Nanobody edits against a Legionella ankyrin repeat protein

The target was an ankyrin repeat protein from Legionella, and the sequence shown may be one domain of it. The binder was a nanobody (VHH). Structures and outcomes alike were computed, not measured: each call of better or worse reflects how a structure prediction model rated that variant's interface.

Target: MYTRARFGKELKERVSFQEDIRKIAAWAHEVYIEGSPDQDVEFLRILLILNKMEDGPEFSICFKRLNEIADDLIAGKRNINMDY

The site lay mostly on helices. Val41, Leu44, Leu48 and Ile49 offered a greasy surface, with charged residues around it: Asp38, Glu42 and Asp55 were acidic, Arg45 and Lys52 basic. Arg78 and Asn79 added a polar loop at one edge.

Starting nanobody: QVQLAETGGGLVQPGGARTLSCAASESIAELILIGWYRQAPGKPRELVAEIITSGGSRYGDSLKGRFTISRDNAANTVNLQMNNLAPEDTALYYCNAFSRSGGRVYEYWGQGTQVTVSS

Modelled complex:
């Protein structure tokens, strides 16, 4: 089962080798389906925002910001800023 | 496309209470995530509270206990009860929601309702 910290570590790895944004977005969708994060409402919101990157370049988050989000998830930060 | 409409704003004295309502043009059961954000002049928008269909909720820092989010399925609204209001709660309060349709994620924002707390 995915925790915030596990997701953050994997996101950071995918960012480090510059994985296609659409593949990262599709992966966020797979985590959303598998995890069913009912008790972690913020993590659910984060997964929805990342999955939205699949829908067009206007929703893309740059690798620098994705790396920062990953670090925040690993560190267990609450109320992570998703407004970019 | 879902439309969100906020009501319940206005002028409130310090220590007062107010309930905001967010009405959705579609059933709130069809929304993944729905909640409230606020923005005061010159400040960034911040989370107030949000709730998912299964009942999980989340609150902005230091707001839990004073603010309570709830669903009203009969009225098809998501309500924010605000108690012990202070001038720092003065802001434009927005309803926000997510839905998923046809493999795509959609995000919606209302126009906002102003809450002003003044002595």
């Amino acid at each position: 089962m995915y925790t915030r910290a596990r997701f953050g570590k994997e996101l950071k790895e995918r960012v480090s080798f510059q994985e296609d944004i659409r593949k990262i977005a599709a992966w966020a969708h797979e985590v959303y389906i598998e995890g069913s994060p009912d008790q972690d409402v913020e993590f659910l919101r984060i997964l929805l925002i990342l999955n939205k990157m699949e829908d067009g370049p206007e929703f893309s988050i740059c690798f620098k910001r994705l790396n920062e989000i990953a670090d925040d998830l690993i560190a267990g930060k609450r109320n992570i800023n998703m407004d970019y | 496309q879902v439309q969100l409409a906020e009501t319940g704003g206005g002028l409130v004295q310090p220590g007062g209470a107010r309930t905001l309502s967010c009405a959705a043009s579609e059933s709130i059961a069809e929304l993944i995530l729905i909640g409230w954000y606020r923005q005061a002049p010159g400040k960034p928008r911040e989370l107030v509270a949000e709730i998912i269909t299964s009942g999980g909720s989340r609150y902005g820092d230091s707001l839990k206990g004073r603010f309570t989010i709830s669903r009203d399925n009969a009225a098809n609204t998501v309500n924010l009860q605000m108690n012990n209001l202070a001038p720092e709660d003065t802001a434009l309060y927005y309803c926000n929601a997510f839905s998923r349709s046809g493999g795509r994620v959609y995000e919606y924002w209302g126009q906002g309702t102003q809450v002003t707390v003044s002595s």

Numbering runs sequentially along each chain and does not follow an antibody scheme. Each candidate below was made from the running best at that point.

1. The first candidate carried G56N, in CDR2. Gly56 had only brushed against the target's Val41. G56N — predicted call: better. It became the running best. Asn56 made a hydrogen bond to the backbone of the target's Asp38, and the binder's Leu33 now also reached Leu44. The likely reason is that glycine has no side chain to offer, while asparagine brings a polar one.

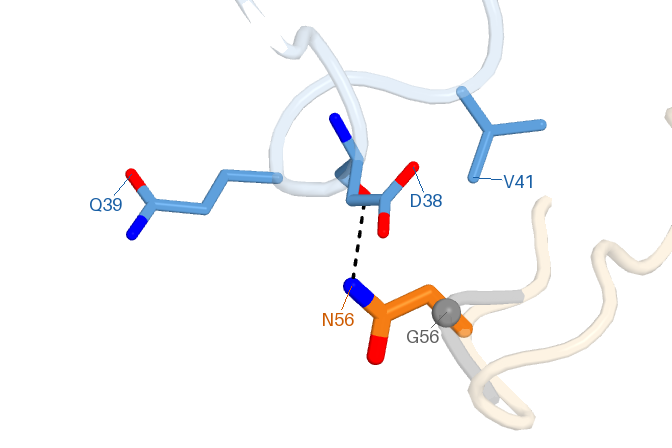
Close-up of G56N, with the old side chain in gray, the new one in orange and the target's Asp38, Gln39 and Val41 in blue. Only one of the repeated predictions is pictured each time, with dashes for its possible hydrogen bonds; the text follows the consensus of the predictions, so the two can differ.

2. The next edit was S54I, also in CDR2, where Ser54 had no lasting contact with the target. It was the S54I variant whose binding was assessed here, and that binding was predicted to be weaker than that of the running best, which stayed in place. Ile54 found no steady partner either. Nearby, Ile52 gained contact with the target's Leu44 while Leu33 lost it. A greasy side chain with nothing to pack against probably brought no benefit.

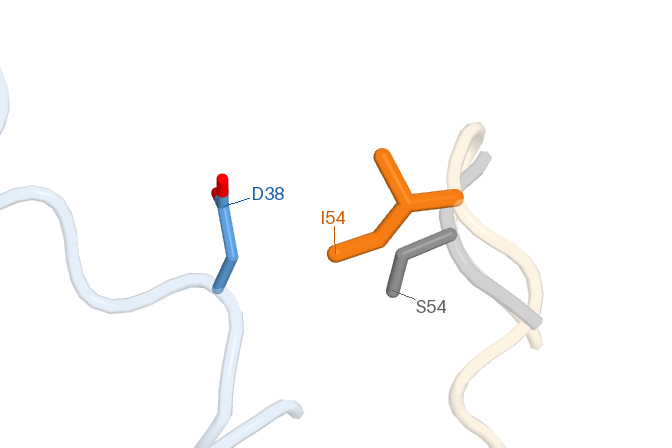
Close-up of S54I, with the target's Asp38.

3. This candidate combined L33Y + S54A. Leu33, in CDR1, had packed against the target's Leu44 and Arg45; Ser54 had no steady contact. In the presence of L33Y + S54A, binding to the target appeared strongly diminished in the prediction, and the running best was kept. The model did not settle on a reliable placement, so no new contacts can be described. Tyrosine's bulk and polar hydroxyl may have suited Leu33's place poorly, but the pair was not separated.

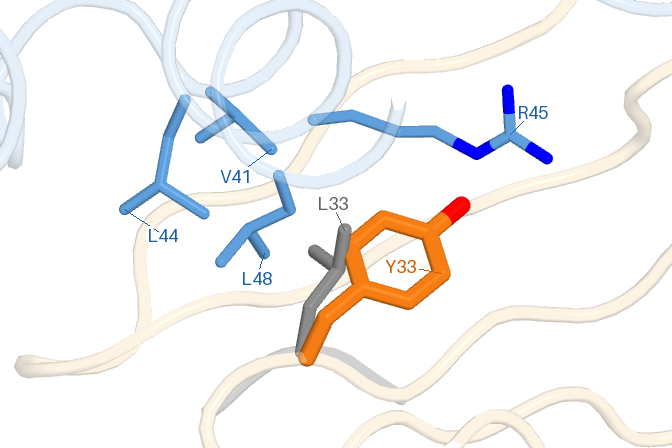
Close-up of L33Y, laid onto the earlier design's pose, with the target's Val41, Leu44, Arg45 and Leu48.

4. F98L changed a CDR3 residue. Phe98 had lain against the target's Arg45, Leu48 and Ile49. F98L — predicted call: worse. The running best did not change. The binder took up a different pose, in which Leu98 touched only Arg45. Leucine is smaller and not aromatic, so it probably covered less of the greasy patch.

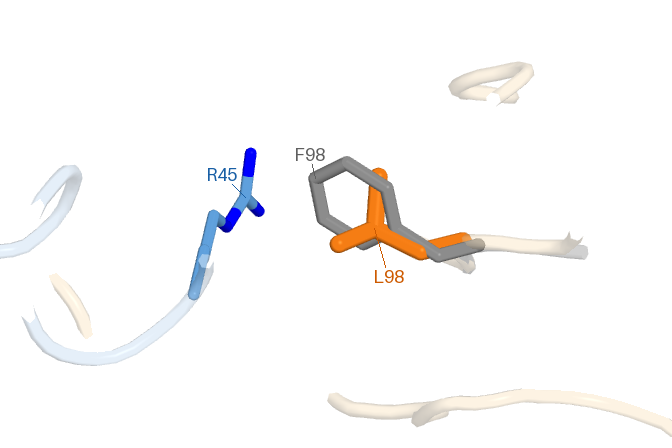
Close-up of F98L, with the old binder laid onto the new pose and the target's Arg45.

5. V105E + E107Y altered two CDR3 positions. Val105 had packed against the target's Leu48, Asn51 and Lys52, and Glu107 against Lys52. It was the double variant whose binding was assessed here, and that binding was predicted to be far weaker than that of the running best, which was retained. No trustworthy pose emerged. One edit put a charge where a greasy side chain had been, and the other removed a negative charge beside a lysine. Either could have hurt, and the result does not say which did.

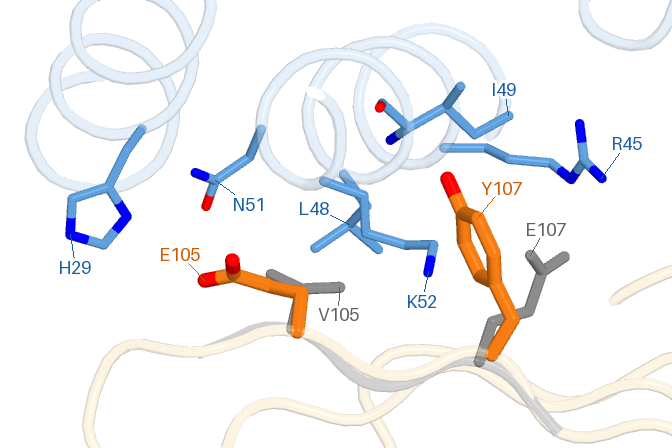
Close-up of V105E + E107Y, laid onto the earlier design's pose, with the target's His29, Arg45, Leu48, Ile49, Asn51 and Lys52.

6. R104L replaced a CDR3 arginine that had formed a salt bridge with the target's Asp55. In the presence of R104L, binding to the target appeared about unaffected in the prediction, and the edit was not carried forward. Leu104 still rested against Asp55, and the backbone of the binder's Val105 gained a hydrogen bond to that same residue. These contacts may have made up for the lost charge pairing.

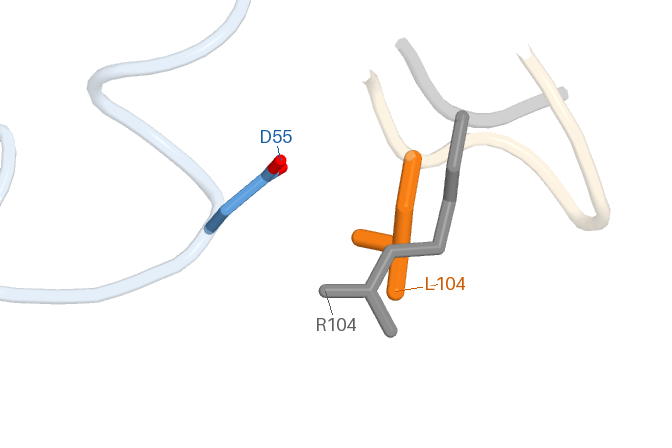
Close-up of R104L, with the target's Asp55.

7. N56A + V105T paired a CDR2 edit with a CDR3 one. Asn56 had bonded to the backbone of the target's Asp38, while Val105 had packed on Leu48, Asn51 and Lys52. N56A + V105T — predicted call: no real difference. The running best stood. Ala56 made only slight contact with the target. Thr105 kept Val105's packing and added hydrogen bonds to Asn51 from both backbone and side chain. The gain at 105 may have balanced the loss at 56, though the edits were not tested apart.

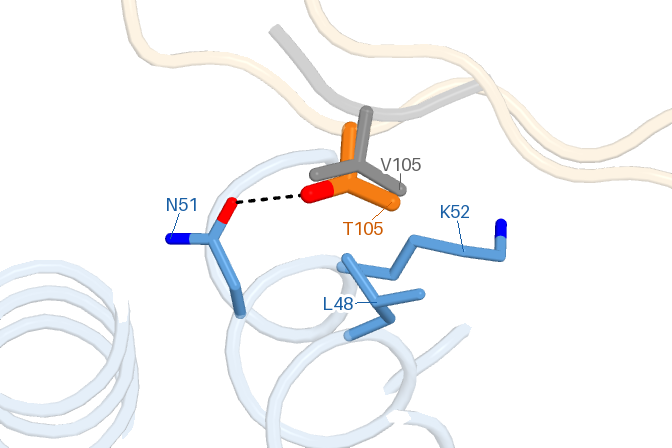
Close-up of V105T, with the target's Leu48, Asn51 and Lys52.

8. N96W placed a large aromatic residue in CDR3, where Asn96 had made only marginal contact with the target's Arg45. It was the N96W variant whose binding was assessed here, and that binding was predicted to be far weaker than that of the running best, which remained. The model gave no dependable pose. Tryptophan's size was probably too much for this spot.

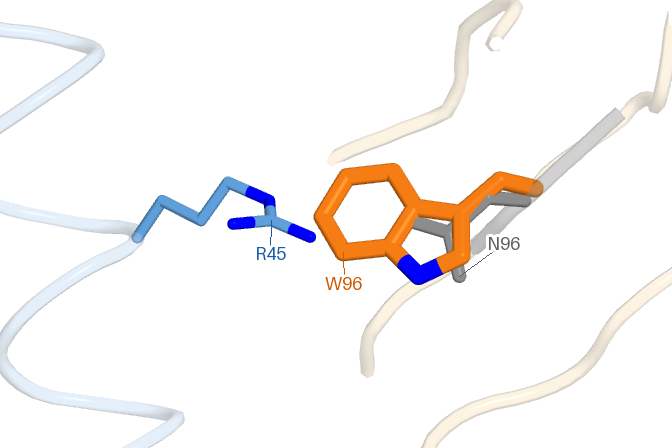
Close-up of N96W, laid onto the earlier design's pose, with the target's Arg45.

9. I32E + R100M changed CDR1 and CDR3 together. Ile32 had packed on the target's Leu44 and Leu48. Arg100 had hydrogen-bonded to His29 and Asn51 and packed on His29 and Tyr32. In the presence of I32E + R100M, binding to the target appeared enhanced in the prediction, and both edits were carried forward. Glu32 packed on the target's Tyr32 and hydrogen-bonded to it. Met100 gave up the hydrogen bonds but still packed on His29 and Tyr32. The new polar contact may have helped, but credit cannot be divided between the two.

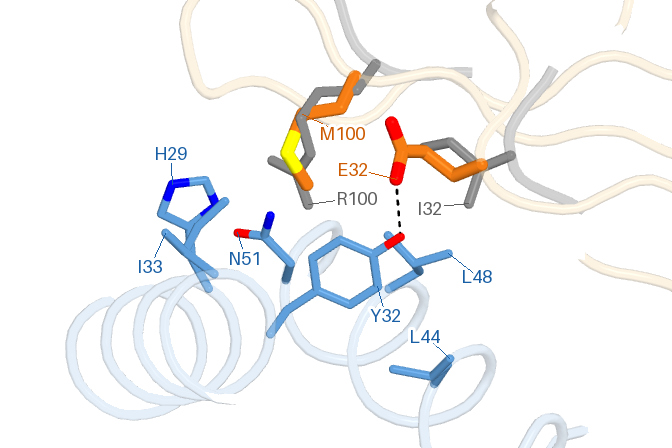
Close-up of I32E + R100M, with the target's His29, Tyr32, Ile33, Leu44, Leu48 and Asn51.

10. L33F + R58L came next. Leu33 now packed on the target's Arg45 and Leu48. Arg58, in CDR2, packed on Val41 and Glu42 and hydrogen-bonded to Asn79. L33F + R58L — predicted call: far worse. The running best was unchanged. Phe33 touched more of the target, adding Val41 and Leu44, but Leu58 could not hydrogen-bond to Asn79, and the binder's Asp61 lost its salt bridge with Arg78. Those polar losses may have contributed; the extra packing clearly did not rescue the prediction.

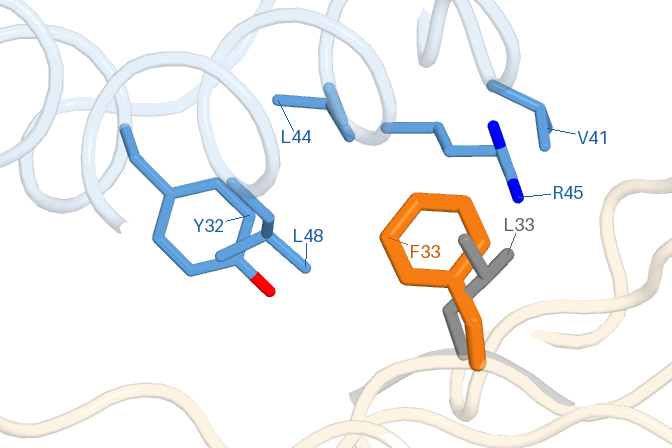
Close-up of L33F, with the target's Tyr32, Val41, Leu44, Arg45 and Leu48.

11. L33W tested the same CDR1 position alone, where Leu33 packed on the target's Arg45 and Leu48. It was the L33W variant whose binding was assessed here, and that binding was predicted to be far weaker than that of the running best, which was kept. No reliable pose was found. Tryptophan was probably too bulky here.

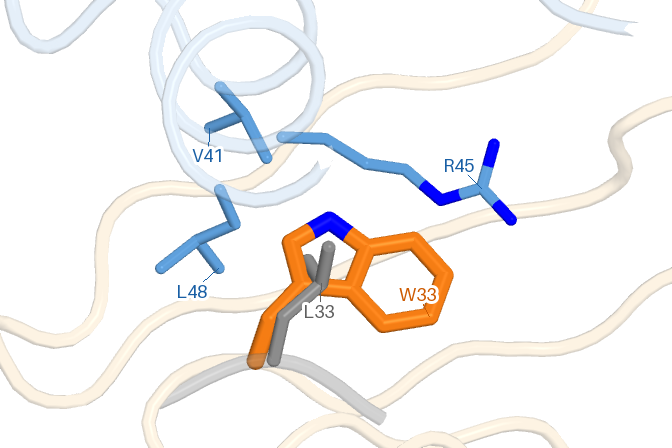
Close-up of L33W, with the target's Val41, Arg45 and Leu48.

12. T53R changed a CDR2 residue with no lasting contact. In the presence of T53R, binding to the target appeared roughly unaffected in the prediction, and the edit was not adopted. Arg53 also found no steady partner. The pose shifted, and salt bridges from the binder's Asp61 to Arg78 and from Arg104 to Asp55 disappeared. The contacts do not explain why the prediction held level despite those losses.

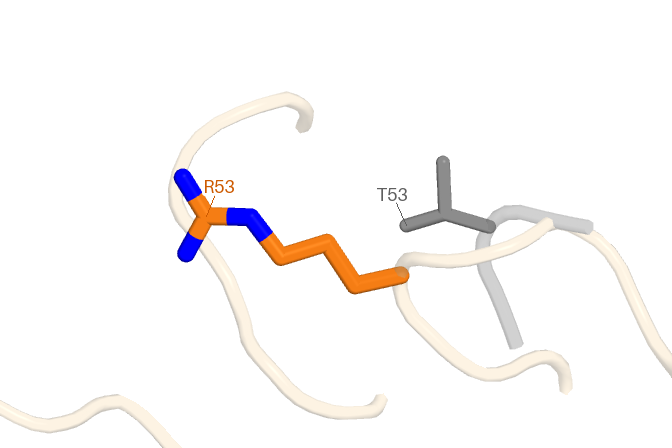
Close-up of T53R, with no target residue near enough to be drawn.

13. V105Y returned to CDR3, where Val105 packed on the target's Leu48, Asn51 and Lys52. V105Y — predicted call: worse. The running best stayed. The pose shifted, and Tyr105 packed on Ile49 and Met82 instead. Met100 let go of His29 and Tyr32, and Asp61 lost its salt bridge with Arg78. The larger aromatic ring probably did not fit where valine had been.

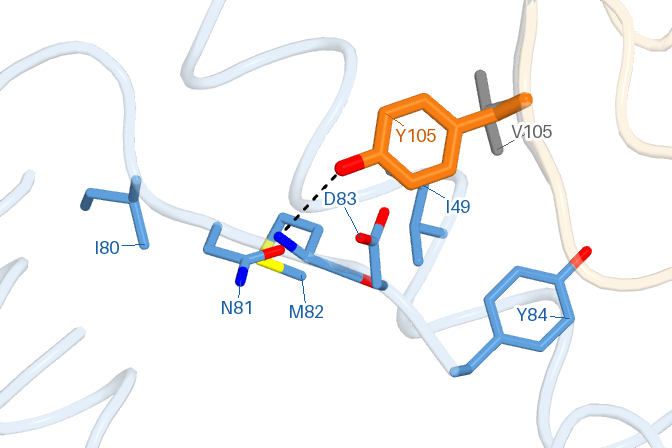
Close-up of V105Y, with the old binder laid onto the new pose and the target's Ile49, Ile80, Asn81, Met82, Asp83 and Tyr84.

14. F98W + M100E edited two CDR3 positions. Phe98 packed on the target's Arg45, Leu48 and Ile49, and Met100 on His29 and Tyr32. It was this double variant whose binding was assessed here, and that binding was predicted to be about on par with that of the running best, which was not replaced. Trp98 kept Leu48 and Ile49 but exchanged Arg45 for Lys52. Glu100 packed on His29 and hydrogen-bonded to it. Trp98 preserved an aromatic surface, which may be why little changed, though the edits were not separated.

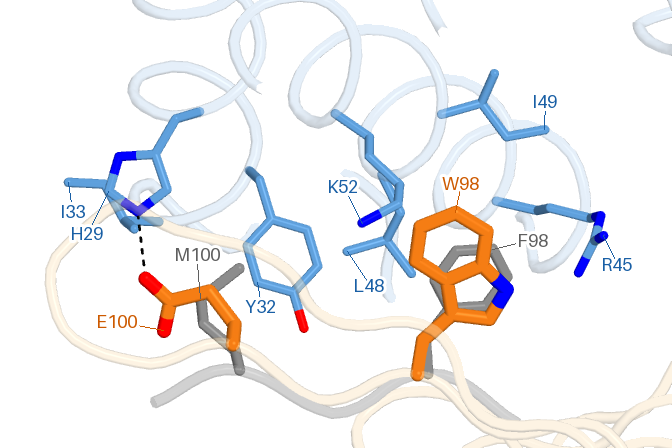
Close-up of F98W + M100E, with the target's His29, Tyr32, Ile33, Arg45, Leu48, Ile49 and Lys52.

15. L33E put a negative charge in CDR1, where Leu33 packed on the target's Arg45 and Leu48. In the presence of L33E, binding to the target appeared strongly diminished in the prediction, and the running best was retained. No dependable pose resulted. Arg45 might seem an inviting partner for glutamate, but a charge was probably a poor substitute for a greasy side chain beside Leu48.

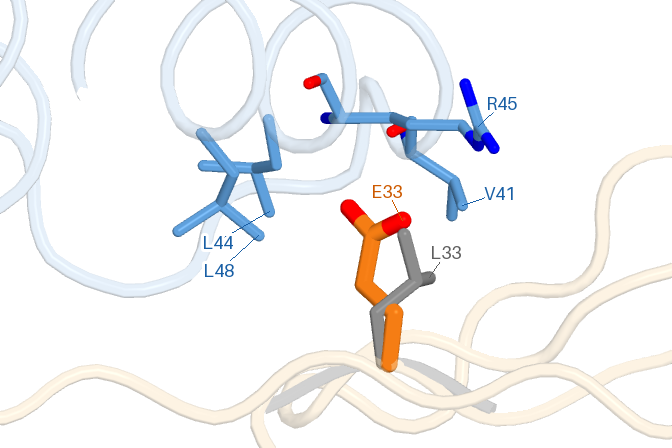
Close-up of L33E, laid onto the earlier design's pose, with the target's Val41, Leu44, Arg45 and Leu48.

16. R58N changed the CDR2 arginine that packed on the target's Val41 and Glu42 and hydrogen-bonded to Asn79. R58N — predicted call: far better. It became the running best. Asn58 kept Val41 and hydrogen-bonded to both Arg78 and Asn79. Glu50 now packed on Arg45, while Ser54 and Asn56 bonded to Gln39, Asn56 through that residue's backbone. Tyr37 lost its contacts with Arg45. Removing a positive charge near Arg45 and Arg78, while keeping a polar side chain, is the likely reason.

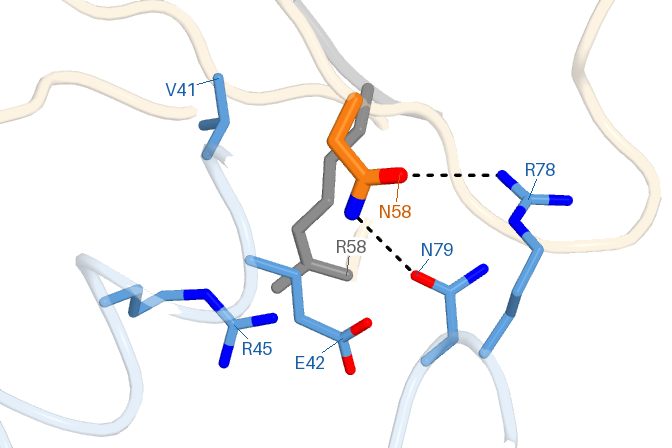
Close-up of R58N, with the target's Val41, Glu42, Arg45, Arg78 and Asn79.

The overall best was this last candidate, carrying G56N + I32E + R100M + R58N. It was predicted to bind far more strongly than the start, with a confidently modelled interface.

Final nanobody: QVQLAETGGGLVQPGGARTLSCAASESIAELELIGWYRQAPGKPRELVAEIITSGNSNYGDSLKGRFTISRDNAANTVNLQMNNLAPEDTALYYCNAFSMSGGRVYEYWGQGTQVTVSS

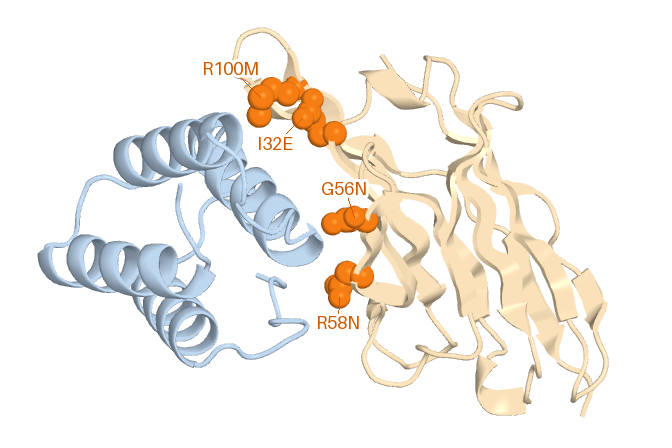
The whole final complex, with the target in pale blue, the binder in pale orange and the side chains that differ from the start as orange spheres.

What this target wants from a binder

The predictions favor a compact greasy side chain at 33, beside the target's Arg45 and Leu48. Leucine was never bettered there: tryptophan and glutamate each failed alone, and tyrosine and phenylalanine failed in pairs. At 98 they favor a broad aromatic residue over Leu48 and Ile49. Phenylalanine served well, leucine was worse, and tryptophan held level alongside another edit. At 105, a small side chain such as valine suits Leu48, Asn51 and Lys52; threonine may do, but tyrosine was worse.

Along the CDR2 edge, short polar side chains look best. Asparagine at 58 answers Arg78 and Asn79 without adding positive charge, and asparagine at 56 reaches the loop at Asp38 and Gln39. Serine at 54 is better left polar than made isoleucine. Glutamate at 50, which was never varied, pairs with Arg45 in the final model.

Other positions are less certain. Glutamate at 32 and methionine at 100 were favored only together, and 104 tolerated losing its charge. The predictions advise against tryptophan at 96, and against bulk or charge at 33.